# Side-chain swaps in a minibinder against a DUF3304 domain-containing protein

The surface that the binder covered on its target, a DUF3304 domain-containing protein, comprised a short stretch of strand and several loops. It offered a glycine-rich patch with a phenylalanine, a nearby lysine, and an acidic loop bearing a tyrosine. All structures and outcomes described here were computed, and none was tested experimentally.

Target sequence: MKSARCVLYGLLLMWISACHGGNTVTTNLVGYNHTDKDIGHFTVDGNEGGFLQAHRGGGKFVCCISVPDPWRPGLKVTVGWTDDYDENYQERVVEIPKYDANHTGQFSVHFLRNGEIKVFVPLGGLGGPDYPLKGPEAGLYPGEDPVEVWKHGRKGDQK

Starting binder, 63 residues: DDLRREVFLAFRFRVERYLEDNFPGLSYAEEERIFRQVAEPFKKFLKTLSREELEEVLRILQQ

The predicted pose of the binder on its target:
Amino acid sequence: MKSARCVLYGLLLMWISACHGGNTVTTNLVGYNHTDKDIGHFTVDGNEGGFLQAHRGGGKFVCCISVPDPWRPGLKVTVGWTDDYDENYQERVVEIPKYDANHTGQFSVHFLRNGEIKVFVPLGGLGGPDYPLKGPEAGLYPGEDPVEVWKHGRKGDQK
Amino acid sequence: DDLRREVFLAFRFRVERYLEDNFPGLSYAEEERIFRQVAEPFKKFLKTLSREELEEVLRILQQ
């Protein structure tokens, strides 16, 4: 009696898996504000990212944003943001550098001190192993907690 | 100008605390959507206030 049902469910699961064919991976969205001014909110292709205090980031995640699987050259997103008073909305098209769709956890948006915006799709947060951000804003050492460094500054640093 | 922005920031945190205390099932995205809806009229209200009135509102919001 149950053998026919099990075969049917197995066929449906196989059929659903084949149809689902996986063209995207879903990740959390998170922002990092390296600038001296609050960002009232930000978006990525219309997906809400939320409020970013100056020199804060990595703390509140928004579910969810989807990215293609696999990555391909020329992928881009539109990053939108406002000033600290939630006015003067601006947009910028930002290229998504290569990511491994099997090792993702976050879609990270970085507002850099020089006004550049960079995005990454890493497994972990800023300061994790092999995090792709380079330059002065990448100054976390392995094993440092980005929330603690951003919250209190690195010992001896001045902001 | 800086005072009005300070009042606005205080308002954001007060609304955030209110929503988390009274509506703990809201997602972060829903909280931000609600804030933006109330923020617009609040900004218009702030434009009508003198500096002294802004200082009083700030004091109230920080309680």

Two binder helices met this surface. Arg5, Phe8 and Lys43 gathered around target Tyr85, while Leu9, Arg12 and Phe13 lay against target Phe51. Each mutant was made from the best design so far and compared with it. Residues belong to the binder unless assigned to the target.

## 1. Phe8 to Lys and Tyr28 to Asp

Phe8 rested on target Tyr85, while Tyr28 lay against target Gly50, Lys60 and Val62 and hydrogen-bonded to the target's Phe51 backbone. The mutant was predicted to bind far worse and could not be placed reliably. Exchanging two rings for charges probably removed important packing, though neither swap was isolated.

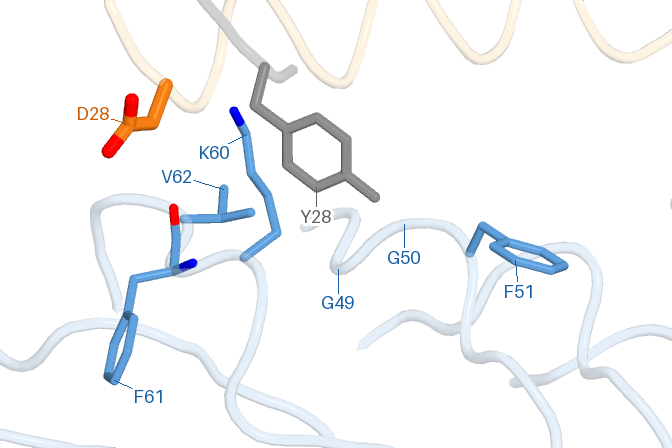
Tyr28 to Asp near target Gly50, Phe51, Lys60 and Val62, with the old side chain gray, the new one orange and target residues blue. These views use one predicted model apiece and draw its polar contacts as dashes; the text follows the consensus of the predictions, so the two can differ.

## 2. Asp1 to Ser and Lys43 to Val

Asp1 had no lasting partner, whereas Lys43 packed against target Tyr85, hydrogen-bonded to its backbone and paired with target Glu87. The calculation strongly disfavored the mutant and gave no dependable binding arrangement. Valine was the likelier cause, being short and unable to make either polar interaction.

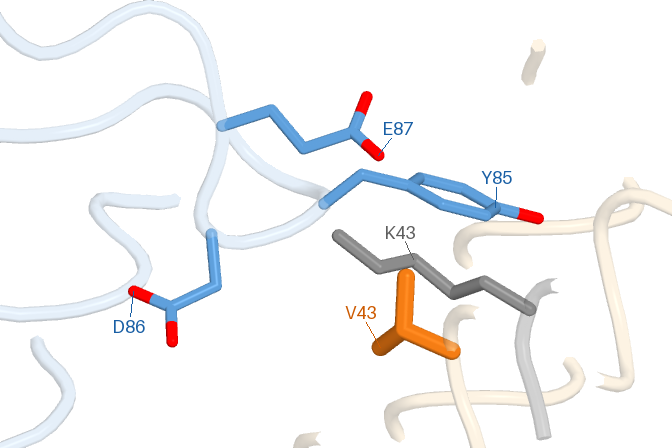
Lys43 to Val beside target Tyr85, Asp86 and Glu87.

## 3. Arg12 to Lys and Phe13 to Asn

Both original residues touched target Phe51. Arg12 also bonded to the target's Gly40 backbone and Asp86 carboxylate, and Phe13 reached target Gln53. This pair came out far behind in the prediction, with its placement uncertain. Lysine kept the charge but perhaps lacked arginine's spread of hydrogen bonds, while asparagine offered little nonpolar surface.

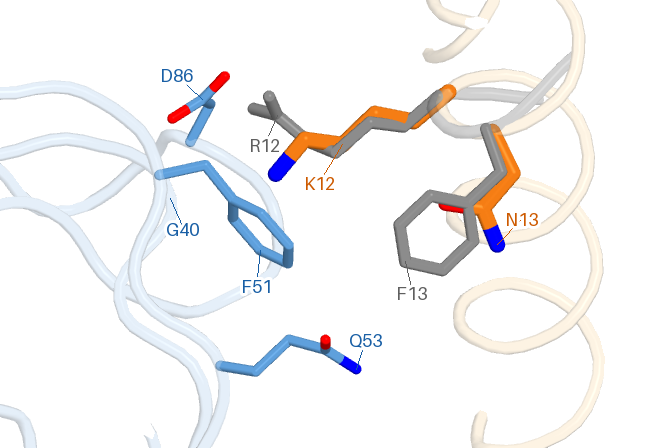
Arg12 to Lys and Phe13 to Asn, overlaid on the earlier pose, with target Gly40, Phe51, Gln53 and Asp86.

## 4. Tyr18 to Phe

Tyr18, on the first helix, made no persistent contact with the target. Removing its hydroxyl was predicted to be tolerated, without advantage, and the swap was not kept. Phenylalanine likewise stayed clear of the target, which plausibly explained the result, although Arg5 stopped packing against target Asp84.

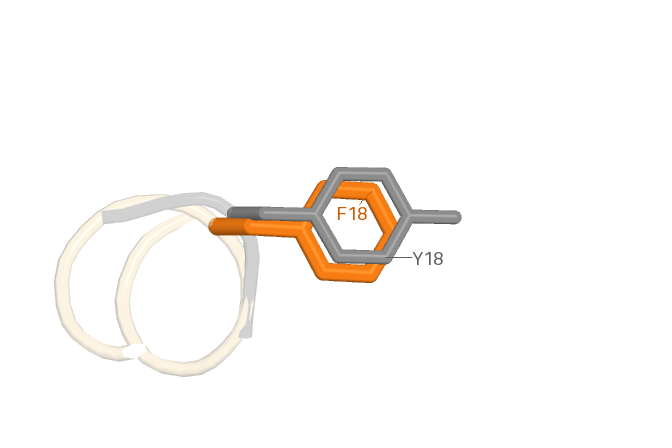
Tyr18 to Phe, with no target residue near enough to draw.

## 5. Arg5 to Trp and Phe13 to Glu

Arg5 formed a salt bridge with target Asp84 and leaned on target Tyr85; Phe13 covered target Phe51 and Gln53. The mutant was expected to be a much weaker binder, and no trustworthy complex emerged. Losing a positive charge beside the acidic loop, or setting a carboxylate against an aromatic ring, could each have contributed.

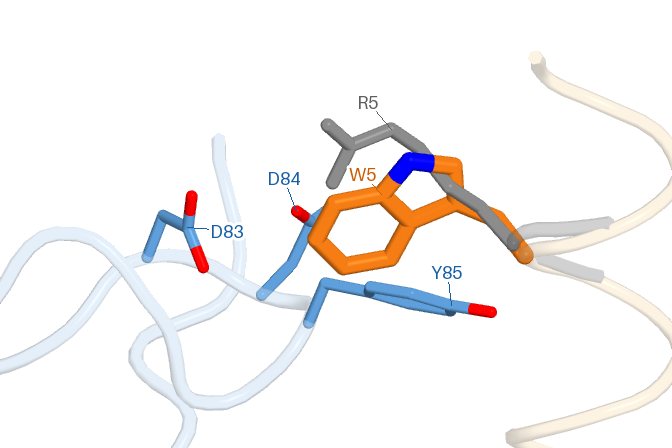
Arg5 to Trp, overlaid on the earlier pose, with target Asp83, Asp84 and Tyr85.

## 6. Arg12 to Leu and Lys43 to Val

Arg12 and Lys43 formed salt bridges with target Asp86 and Glu87, respectively. Replacing both was predicted to be damaging, and the binder's position became uncertain. Nonpolar side chains presumably could not complement the acidic loop. The contacts did not explain why the penalty was milder than in mutant 2.

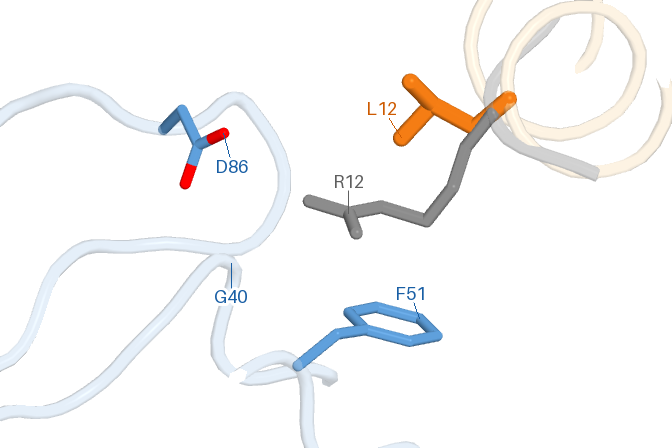
Arg12 to Leu, overlaid on the earlier pose, with target Gly40, Phe51 and Asp86.

## 7. Phe8 to Val and Glu20 to Phe

Phe8 adjoined target Tyr85, while Glu20 only grazed target Lys60. Much worse binding was predicted, with no well-defined interface. Valine, short and a poor helix former, may have failed to reach the tyrosine, but the new ring at position 20 could have shared the blame.

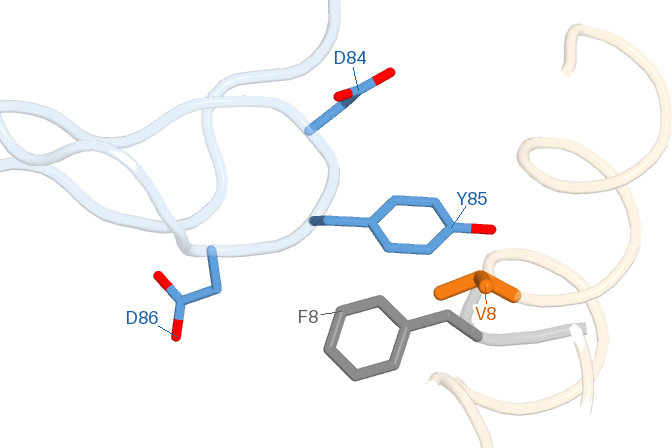
Phe8 to Val beside target Asp84, Tyr85 and Asp86.

## 8. Glu32 to Thr and Arg36 to His

On the second helix, Glu32 touched target Gly50 and the like-charged target Glu48. Arg36 paired with that same glutamate and lay against target His41. The mutant came out about level in the prediction and was not retained. Thr32 still touched target Glu48, and His36 target His41. Relief of repulsion may have offset the lost salt bridge.

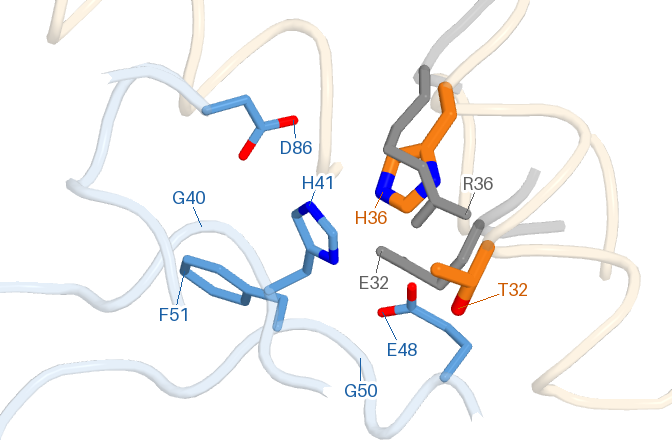
Glu32 to Thr and Arg36 to His near target His41, Glu48 and Gly50.

## 9. Glu32 to Ser and Leu46 to Phe

Glu32 sat close to the negative charge of target Glu48, and Leu46 brushed target Tyr85. This mutant was expected to be a much stronger binder and became the best design so far, carrying both swaps forward.

Ser32 only skimmed target Gly40, His41, Gly50 and Phe51, and Phe46 had no stable contact. Ala29 and Arg33 now packed against target Glu48. Arg12 moved its backbone hydrogen bond from target Gly40 to target Asp84, and Glu16 lost its salt bridge to target Lys60. A small, neutral serine probably let the helix settle closer, although a contribution from Phe46 could not be excluded.

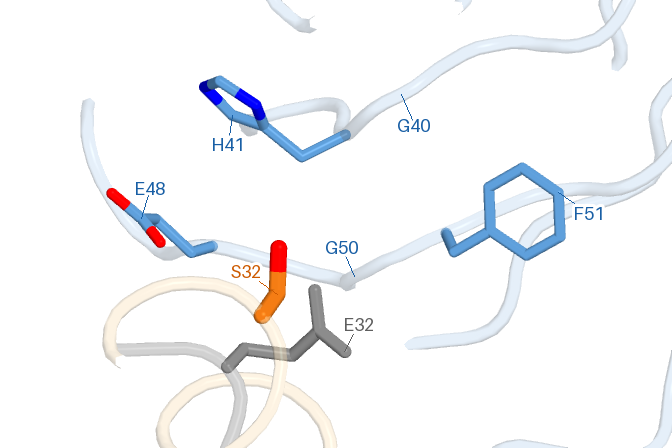
Glu32 to Ser among target Gly40, His41, Glu48, Gly50 and Phe51.

## 10. Asp2 to Glu and Phe8 to Leu

Asp2 had no regular contact, while Phe8 met target Tyr85. The mutant was disfavored by the calculation. Glu2 remained unengaged and Leu8 still reached the tyrosine, but Arg12 lost its bond to the target's Asp84 backbone and Phe13 left target Phe51. The ring at position 8 may have helped to seat the whole first helix.

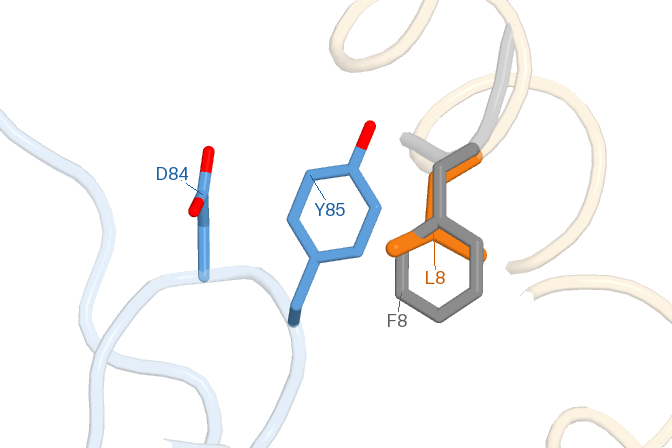
Phe8 to Leu beside target Asp84 and Tyr85.

## 11. Ser32 to Glu and Ser50 to Asn

Ser32 lightly touched the target around its Gly50, whereas Ser50, in a binder loop, had no steady partner. The pair was predicted to bind worse. The restored glutamate packed against target Gly50 and bonded to the target's Phe51 backbone, but Arg12 lost its bonds to target Asp84 and Asp86. Because Asn50 stayed out of the interface, this suggested that serine had mattered in mutant 9.

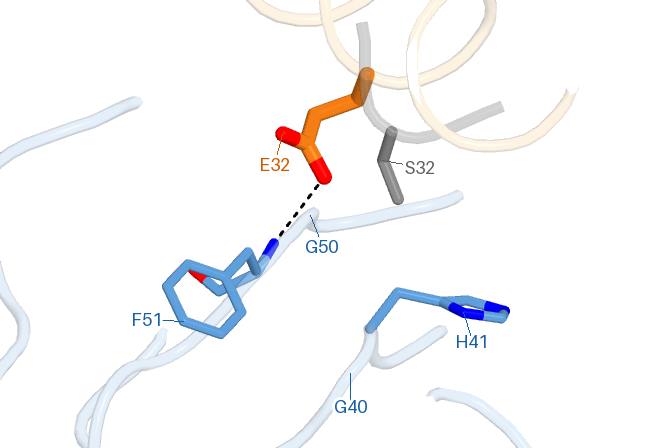
Ser32 to Glu near target Gly40, His41, Gly50 and Phe51.

## 12. Phe8 to Leu

Phe8, the neighbor of target Tyr85, was here replaced alone. The swap was predicted to be severely damaging. Leucine kept that contact, but Arg12 again lost its bond to target Asp84 and Phe13 its hold on target Phe51. This tied the losses to position 8, where shape apparently mattered beyond hydrophobicity. Why mutant 10 suffered less was unclear.

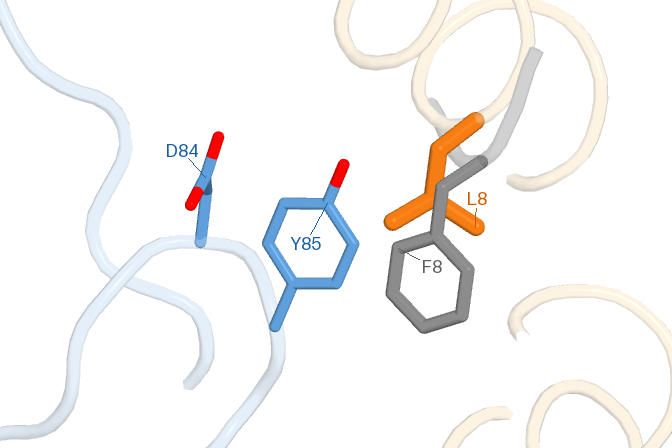
The single Phe8 to Leu swap, with target Asp84 and Tyr85.

## 13. Arg5 to His

Arg5 formed a salt bridge with target Asp84 and met target Tyr85 through packing and a backbone hydrogen bond. Histidine was predicted to be advantageous, and this mutant became the best design so far. His5 hydrogen-bonded to the aspartate and packed against the tyrosine. Farther away, Tyr28 gained target Phe42 and Phe61 as neighbors and bonded to the target's Gly50 backbone. The compact polar ring may have satisfied the loop while allowing a closer fit elsewhere.

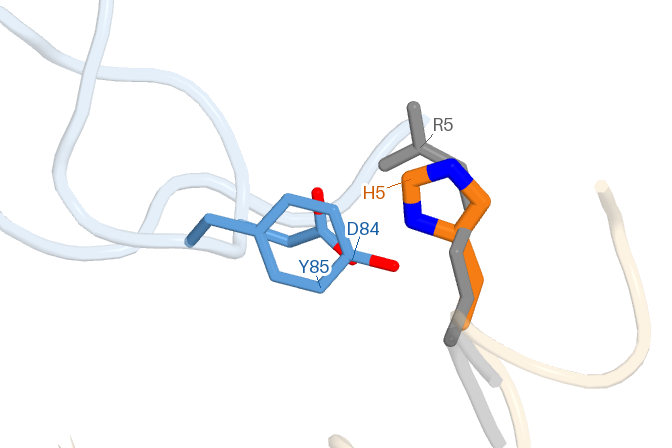
Arg5 to His beside target Asp84 and Tyr85.

## 14. Phe8 to Met

Phe8 now shared target Tyr85 with His5. Methionine came out behind in the prediction. It touched the tyrosine, but His5 no longer did, Phe13 parted from target Phe51, and Tyr28 from target Phe42. Although Arg4 and Lys47 also reached the tyrosine, a flexible chain seemed a poor substitute for a flat ring.

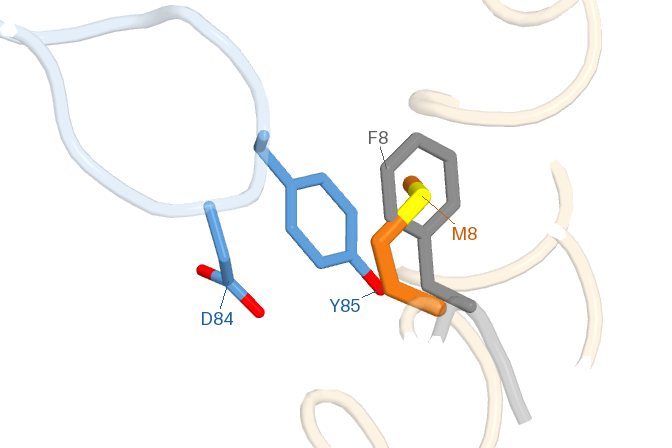
Phe8 to Met beside target Asp84 and Tyr85.

## 15. Phe8 to Val and Arg36 to Lys

Phe8 lay on target Tyr85, while Arg36 touched target His41 and Asp86 and paired with target Glu48. The calculation heavily disfavored this combination and could not settle on a complex. Given the other results at position 8, valine was the likelier cause, though lysine was not tested alone.

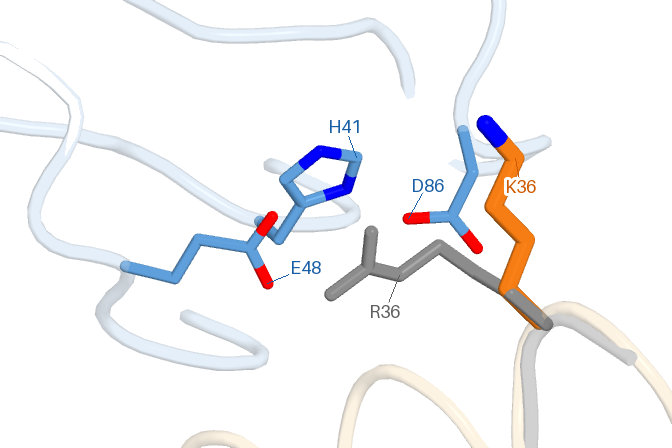
Arg36 to Lys, overlaid on the earlier pose, with target His41, Glu48 and Asp86.

## 16. Ser32 to Thr and Lys43 to Ala

Ser32 skimmed the target's glycine-rich patch, and Lys43 held target Tyr85 and Glu87. The result was expected to be a far weaker binder. Thr32 packed against target Gly50 and Phe51, bonding to the latter's backbone. Ala43 still touched the tyrosine but made neither of lysine's polar bonds, and Arg12 lost its bonds to target Asp84 and Asp86. A loosened grip on the acidic loop probably dominated, though threonine's bulk may have contributed.

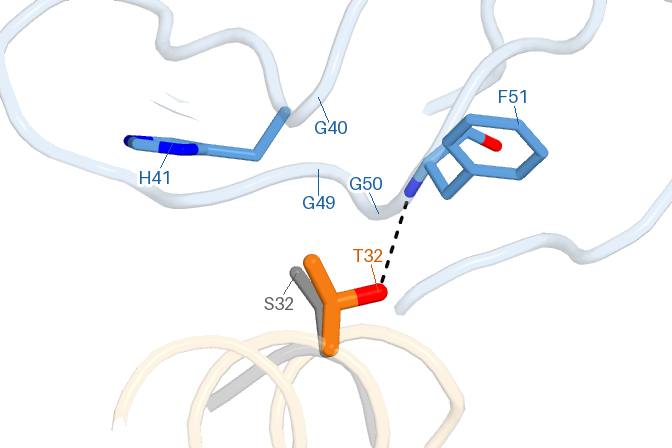
Ser32 to Thr near target Gly40, His41, Gly49, Gly50 and Phe51.

## 17. Glu20 to Asp

Glu20 had by now formed a salt bridge with target Lys60. Shortening it left predicted binding essentially unchanged, and the swap was not adopted. Asp20 had no lasting contact, suggesting that this bridge contributed little.

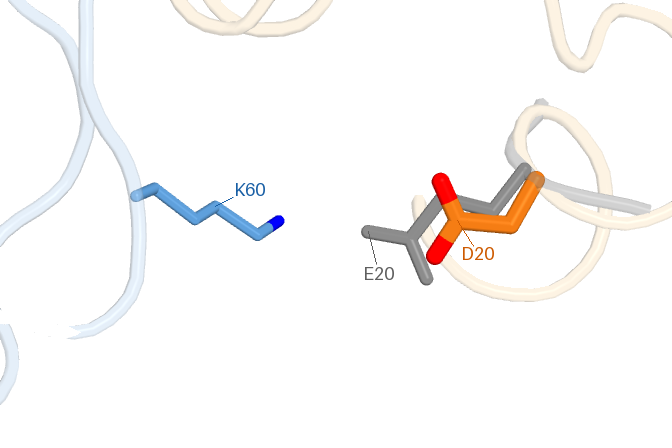
Glu20 to Asp near target Lys60.

## What the predictions favored

The best design overall was mutant 13, which combined Arg5 to His, Glu32 to Ser and Leu46 to Phe. It was predicted to bind far better than the starting design, with a confidently modelled interface.

Final sequence: DDLRHEVFLAFRFRVERYLEDNFPGLSYAEESRIFRQVAEPFKKFFKTLSREELEEVLRILQQ

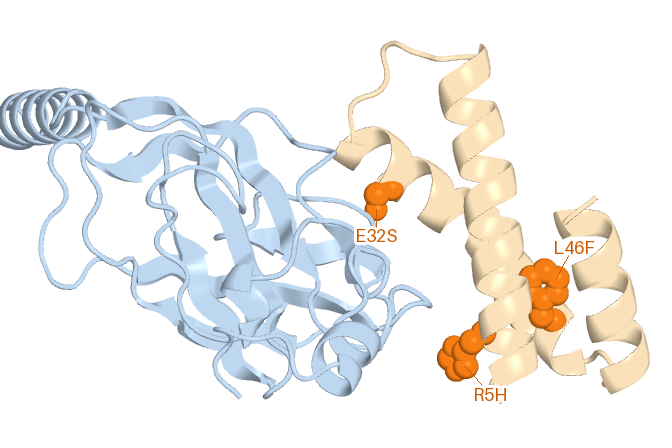
The final complex, with the target pale blue, the binder pale orange and side chains that differ from the start as orange spheres.

At the target's acidic loop, the predictions favored Phe8 and a compact, hydrogen-bonding His5 against target Tyr85, with Arg12 and Lys43 supplying long positive side chains to target Asp86 and Glu87. Around target Phe51, they favored keeping the aromatic Phe13 and Tyr28, and near target Glu48, a small, neutral residue at position 32. Only the preferences at positions 5 and 8 rested on single swaps; the others were inferred from pairs.

Conservative changes at positions 18 and 20 made little predicted difference. The calculations argued against aliphatic replacements for Phe8, an acid at position 32, polar substitutes for the interface phenylalanines and tyrosine, and shortening Arg12 or Lys43.